Side-chain replacements in a minibinder against a PD(D/E)XK endonuclease domain-containing protein

The target is a PD(D/E)XK endonuclease domain-containing protein from Terriglobia.

Target sequence: MRKDPAPRPNRTRRARPKSSPGKPSPSRTNRDTPAQRPPKSEKTARDYELTTKRRGELSELAFVYKAASLGFHVAKPYGDSERYDFILDAGHRLWRIQVKSTTTLLCGLYRINAHRRTNNGAVPYQPGEIDFLIAHIIPENAWFILPIALIQDRTSVLLAPRRHPRGPGLFGTYREAWHLLRNP

Starting binder sequence: DRYRELAAQVVRIKADPQERREVISYIKDRLPDPGEFRYFLRSLRELAEKYGEEKVLKVVREFEQ

Here is the predicted structure of the unmutated complex.
């Protein structure tokens, strides 16, 4: 005698309006509605989130490649409890690196998050947690090398685009400032 | 009004006051002269008043002084 596990989930799917949304037998994919896959370029909320995660992963890979091409060595910490993404070996010192990226302008500036999330909301990175925040401006394929002390009281950083008629913006001297990793 | 779209962007950003000051300062530095910046600020004030954006108005007042 077989015993079912816990009793039924309470589903009212058979509730009255079981007017099944008329799905005729979909024997093939050539129904009149080509619904088996979304268009490859269309974005839904889920597709947007996956695309955003993928962009972050690609920026981290791009960072590793770029840093290696400049003669740095990069290590990924074991586990996922650290406040930084990488350890960067500049020879004389090891740096704790957080990588962030952005794709869009906001009123003529790129916004980069400079915080971590906690149960109590966004908290700025502090000097005891990381040494540099490295920002990837994806449309320009450009990098800002930001010592954390410079931005320690900010939840975000606004970075000027490459073309700026009145100057490089507040953090312009940190654009492509990879030398700071050797000579801070 | 030649700055209406730019002012609308500034009103719509979800930013803390420091970020908003930085955006407005960046705009100031991009405009040809102080008169154009005053024109932009007037457009921004009018739009923020229209939509009741008190946080924007607080920052605008800092630049009007």
């Amino acid at each position: 005698m077989r015993k079912d596990p816990a009793p039924r989930p309470n589903r009212t799917r058979r509730a009255r309006p079981k007017s099944s949304p008329g799905k005729p037998s979909p024997s093939r994919t050539n129904r009149d509605t080509p619904a088996q896959r979304p268009p490859k370029s269309e974005k839904t909320a889920r597709d947007y989130e996956l695309t955003t995660k993928r962009r972050g992963e690609l920026s981290e890979l791009a960072f590793v490649y770029k840093a290696a091409s400049l003669g740095f060595h990069v290590a990924k910490p074991y586990g996922d409890s650290e406040r930084y993404d990488f350890i960067l070996d500049a020879g004389h010192r090891l740096w704790r690196i957080q990588v962030k990226s952005t794709t869009t302008l906001l009123c003529g500036l790129y916004r980069i998050n400079a915080h971590r999330r906690t149960n109590n909301g966004a908290v700025p990175y502090q000097p005891g947690e990381i040494d540099f925040l490295i920002a990837h401006i994806i449309p320009e394929n450009a990098w800002f090398i930001l010592p954390i002390a410079l931005i320690q009281d900010r939840t975000s950083v606004l970075l000027a685009p490459r073309r700026h008629p009145r100057g490089p913006g507040l953090f312009g001297t940190y654009r492509e400032a990879w030398h700071l990793l050797r000579n801070p | 009004d030649r700055y209406r779209e730019l002012a609308a962007q500034v009103v719509r950003i979800k930013a803390d006051p420091q970020e908003r000051r930085e955006v407005i300062s960046y705009i100031k530095d991009r405009l040809p002269d102080p008169g154009e910046f005053r024109y932009f600020l007037r457009s921004l004030r009018e739009l923020a008043e229209k939509y009741g954006e008190e946080k924007v108005l607080k920052v605008v007042r800092e630049f009007e002084q």

Every structure and every effect on binding described here comes from computation rather than experiment.

1. The first variant is E19P/P32V. In the starting binder, E19 on helix 2 forms a salt bridge with target R111, hydrogen-bonds to target S156 and rests against target L158, while loop residue P32 only grazes target R166. Predicted binding is reduced, and the starting design remains the current lead. The variant cannot be placed reliably on the target. Proline removes the carboxylate and may disturb the helix, although P32V could share the blame.

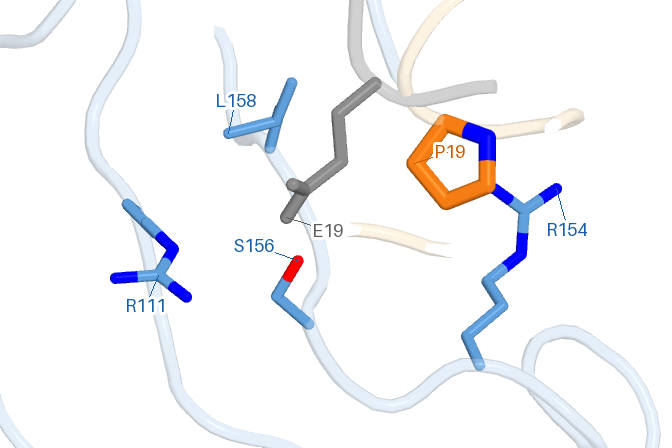
Binder replacement E19P, with the old side chain in gray, the new one in orange, and target R111, R154, S156 and L158 in blue. Here and below, any dashes link polar atoms that lie close in one sampled model; the discussion ignores those that don't recur across predictions.

2. K14Y/K28P changes binder K14, a loop residue whose backbone hydrogen-bonds to target R111, and K28, which has no lasting target contact from its place on helix 2. The variant is a poorer predicted binder and is set aside. Its binding geometry is uncertain. Proline lacks the amide hydrogen that a helix needs, so K28P may distort helix 2, but its effect cannot be separated from that of the tyrosine.

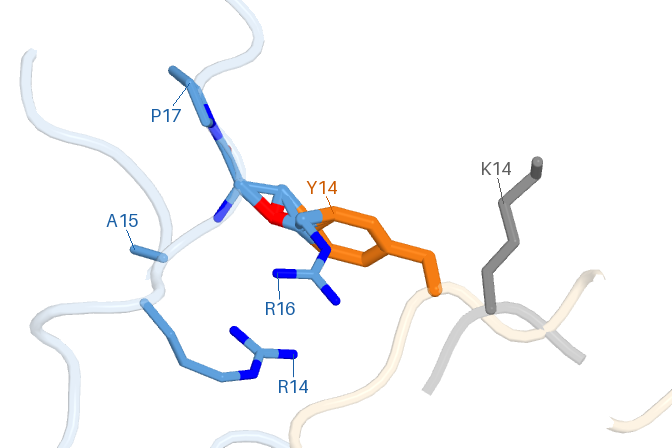
Binder replacement K14Y, shown with target R14, A15, R16 and P17.

3. In A15W/E22I, the binder gives up a loop alanine that brushes target R111 and a helix 2 glutamate that pairs with target R154. The combination is predicted to be damaging and is dropped. No dependable model of the complex emerges. Loss of the salt bridge is a plausible cause, as is crowding by the much larger tryptophan.

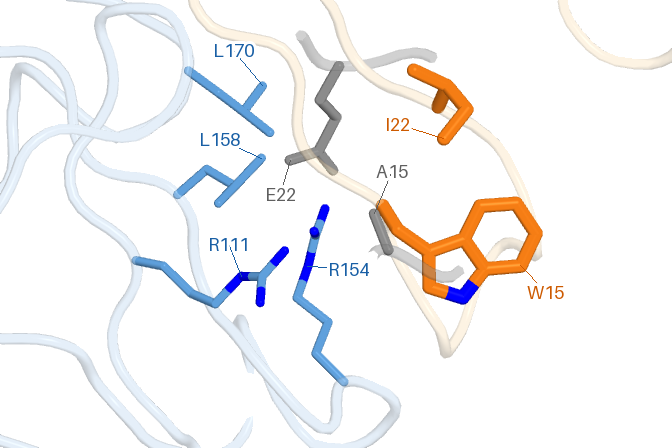
Binder replacements E22I and A15W, overlaid on the earlier design's pose, with target R111, R154, L158 and L170.

4. D29E/R30E alters neighbors on binder helix 2. D29 lies against target R166, and R30 makes only glancing contact with target G108, P165 and R166. Predicted binding is improved, and this variant becomes the current lead. Binder E29 now makes a backbone hydrogen bond with target R166, and binder E30 hydrogen-bonds to target H164. Exchanging a positive charge for a negative one near an arginine probably helps, though neither replacement is tested alone.

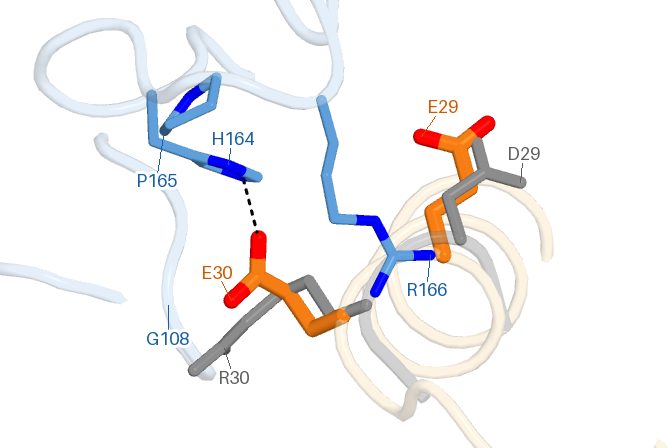
Binder replacements R30E and D29E, with target G108, H164, P165 and R166.

5. E22Y/Y26W enlarges two side chains on binder helix 2. In the current lead, E22 forms its salt bridge with target R154 and also touches target L170, while Y26 sits against target G108 and L109. The variant is predicted to bind much more weakly and is discarded. Its contacts cannot be assigned with confidence. It sacrifices a charge pair, and two bulkier aromatic groups a helical turn apart may not fit this surface.

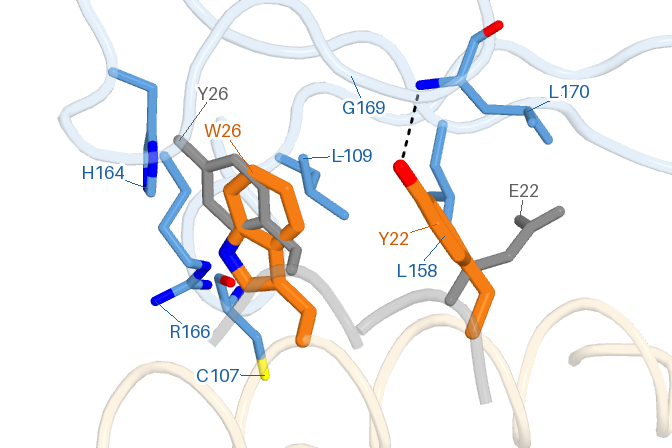
Binder replacements Y26W and E22Y, with target residues including C107, L109, L158 and L170.

6. E19I/V23A replaces the binder glutamate that engages target R111, S156 and L158, along with the helix 2 valine that meets target C107. Predicted binding is greatly reduced, so the current lead stands. The calculation finds no convincing arrangement of the two proteins. Isoleucine cannot reproduce the polar bonds and alanine offers less nonpolar surface than valine, so both losses may contribute.

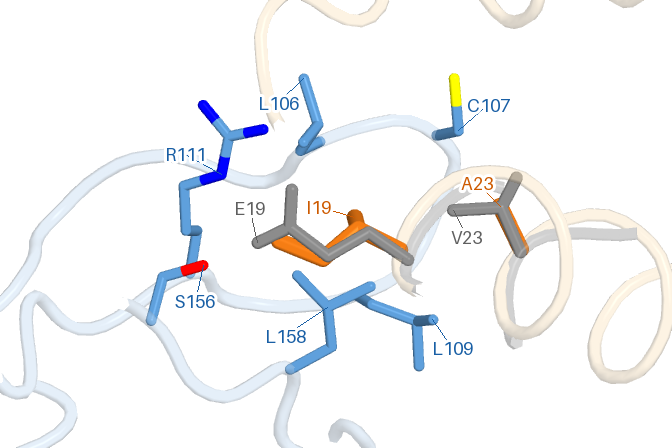
Binder replacements E19I and V23A, overlaid on the earlier design's pose, with target residues including C107, R111, S156 and L158.

7. K14L/E30Q neutralizes two binder residues: K14, with its backbone bond to target R111, and E30, which hydrogen-bonds to target H164. The result is a poorer predicted binder, and neither replacement is kept. Its position on the target is unresolved. Glutamine can still form hydrogen bonds, so the missing negative charge may matter, or leucine may change how the loop sits.

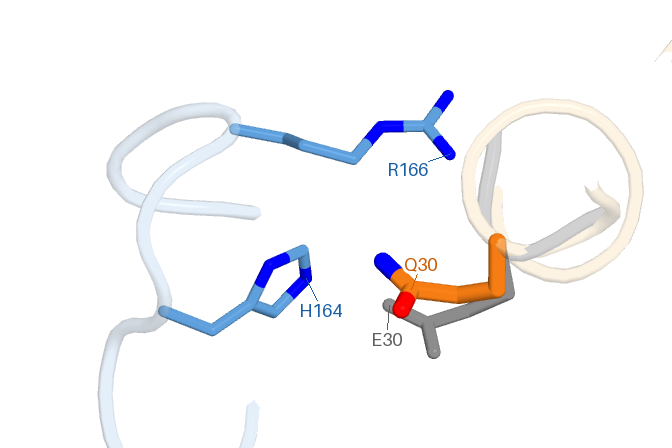
Binder replacement E30Q, overlaid on the earlier design's pose, with target H164 and R166.

8. The single replacement E19A trims the binder side chain that reaches target R111, S156 and L158 to a methyl group. It is predicted to be severely damaging and is not adopted. No well-defined complex remains. Because nothing else changes, the effect belongs to position 19. The glutamate probably serves as an anchor, combining a salt bridge, a hydrogen bond and nonpolar contact in one residue, which also fits the results with proline and isoleucine.

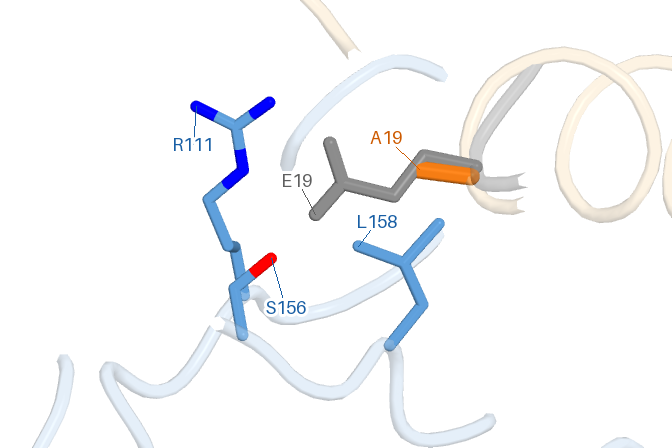
Binder replacement E19A, overlaid on the earlier design's pose, with target R111, S156 and L158.

9. E22W/E30T replaces two acidic residues of binder helix 2, the first contacting target R154 and L170 and the second bonded to target H164. This variant is predicted to bind more weakly, leaving the current lead in place. The model gives no trustworthy new contacts. Tryptophan cannot form the salt bridge and threonine may be too short to reach the histidine, and either could explain the result.

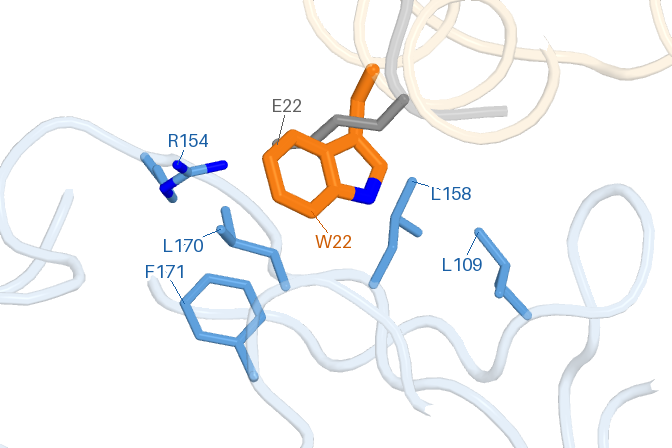
Binder replacement E22W, with target L109, R154, L158, L170 and F171.

10. V23I adds one carbon to the binder side chain that rests on target C107. The replacement is predicted to be advantageous and joins D29E/R30E in the current lead. Binder I23 keeps the contact with target C107 and also reaches target L158. The longer branch probably fills a small nonpolar gap without displacing the polar contacts nearby.

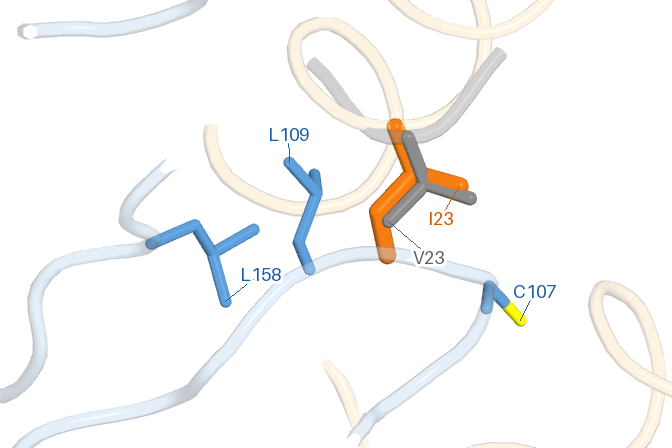
Binder replacement V23I, with target C107, L109 and L158.

11. V10A/E29F changes binder V10, which lightly touches target C107 from helix 1, and binder E29, which has a backbone hydrogen bond with target R166. Predicted binding is essentially unchanged, and the current lead is retained. Binder A10 still grazes target C107, while F29 lies against target H164 and R166 without the hydrogen bond. Elsewhere, binder E22 loses touch with target L170. The new aromatic packing may roughly offset these losses.

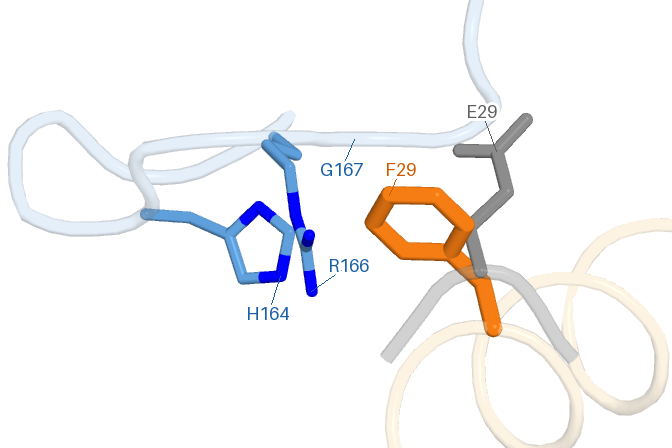
Binder replacement E29F, with target H164, R166 and G167.

12. Q18R/L31I involves a glutamine on binder helix 2 that skims target R154 and a loop leucine with no consistent target contact. The variant is a better predicted binder and becomes the current lead. Binder R18 packs against target R154, bringing two positive charges close, and binder I31 just reaches target R166. Arginines can stack despite their charge, and the nearby binder E22 may ease the repulsion. The contacts do not establish which replacement is responsible.

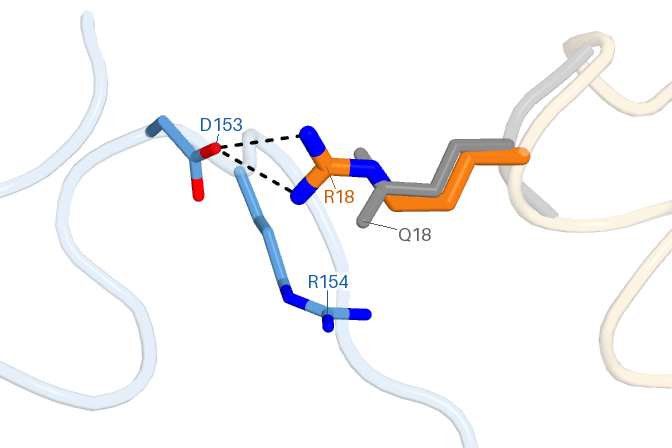
Binder replacement Q18R, with target D153 and R154.

13. K14M/E22I puts nonpolar side chains in place of binder K14, whose backbone bonds to target R111, and binder E22, the partner of target R154 and L170. Predicted binding is sharply reduced, and the pair is rejected. How this variant would dock is unclear. Every variant lacking E22 has been a poorer predicted binder, which suggests that its salt bridge matters, although each also carries a second replacement.

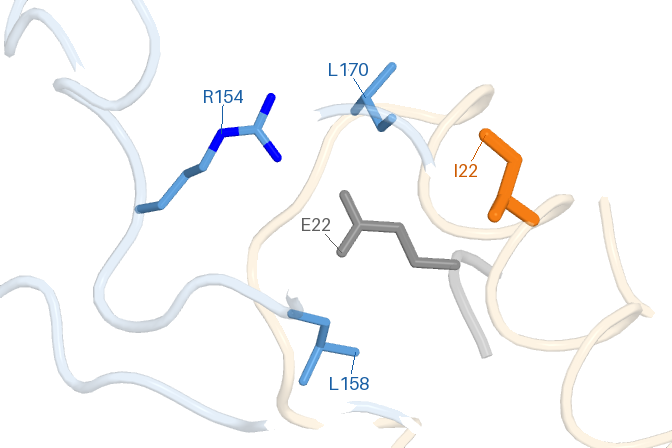
Binder replacement E22I, with target R154, L158 and L170.

14. K14Q/Y26F changes the same binder loop position beside target R111 and removes the hydroxyl from the tyrosine lying on target G108 and L109. The variant is a far poorer predicted binder and is not carried forward. It yields no reliable bound structure. Since phenylalanine preserves the ring, the hydroxyl may be important, but an effect of glutamine on the loop cannot be excluded.

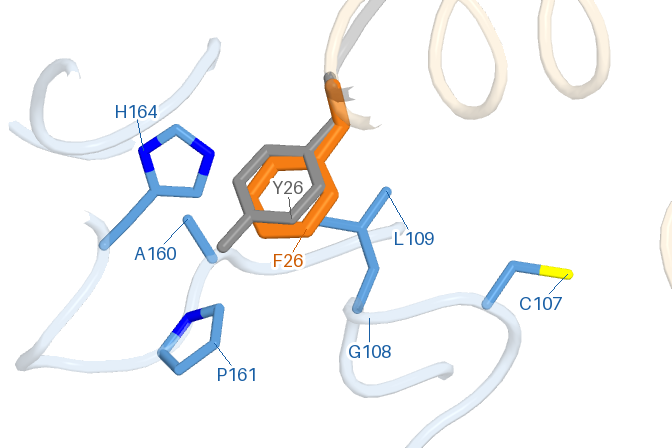
Binder replacement Y26F, with target C107, G108, L109, A160, P161 and H164.

15. K14P/E46K places proline at the binder loop position whose backbone bonds to target R111, and reverses the charge of a helix 3 residue with no persistent target contact. This variant is predicted to bind much more tightly and becomes the current lead. Binder P14 retains the backbone bond, while K46 makes no regular contact. Binder Q9 gains a hydrogen bond to the backbone of target C107, and binder I13 now packs against target R111. Proline may hold the loop in a favorable shape, a restraint that tyrosine, leucine, methionine and glutamine cannot supply. An indirect contribution from E46K remains possible.

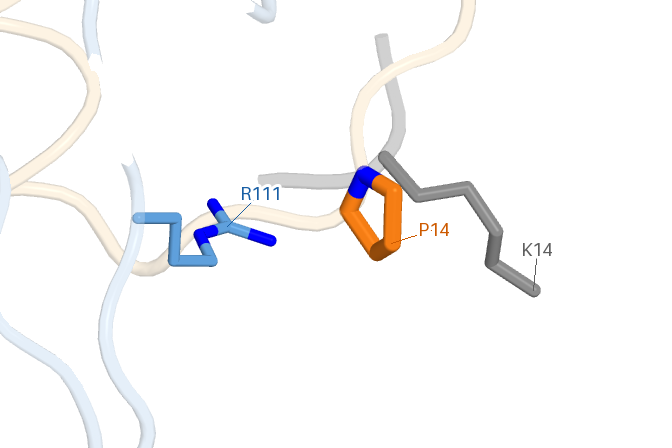
Binder replacement K14P, with target R111.

The best design overall is variant 15, which carries K14P/Q18R/V23I/D29E/R30E/L31I/E46K. It is a far better predicted binder than the starting design, and its interface is modelled with confidence.

Final binder sequence: DRYRELAAQVVRIPADPRERREIISYIKEEIPDPGEFRYFLRSLRKLAEKYGEEKVLKVVREFEQ

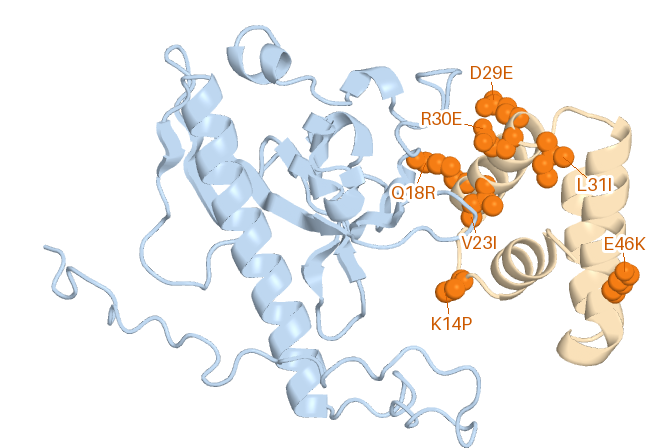
The whole final complex, with the target in pale blue, the binder in pale orange and the side chains that differ from the start as orange spheres.

Against this target, the predictions favor a binder helix that offers acidic side chains to the target's arginines and nonpolar ones to the surface around target C107 and L158. The clearest requirement is glutamate at binder position 19, facing target R111 and S156. Glutamate at 22, facing target R154, is also favored, on the evidence of paired replacements. Isoleucine suits binder position 23 better than valine, and binder L6, V10 and I13 join it around target C107. Tyrosine appears to suit position 26, where in the final model it covers target G108 and L109 and hydrogen-bonds to the G108 backbone.

Other preferences arise only in combination: proline at binder position 14, glutamates at 29 and 30, and arginine at 18, which in the final model forms a salt bridge with target D153. The predictions argue most directly against removing binder E19. Less conclusively, they disfavor exchanging E22 for a nonpolar or aromatic residue, shrinking position 23, replacing Y26 with another aromatic residue, or placing proline within helix 2.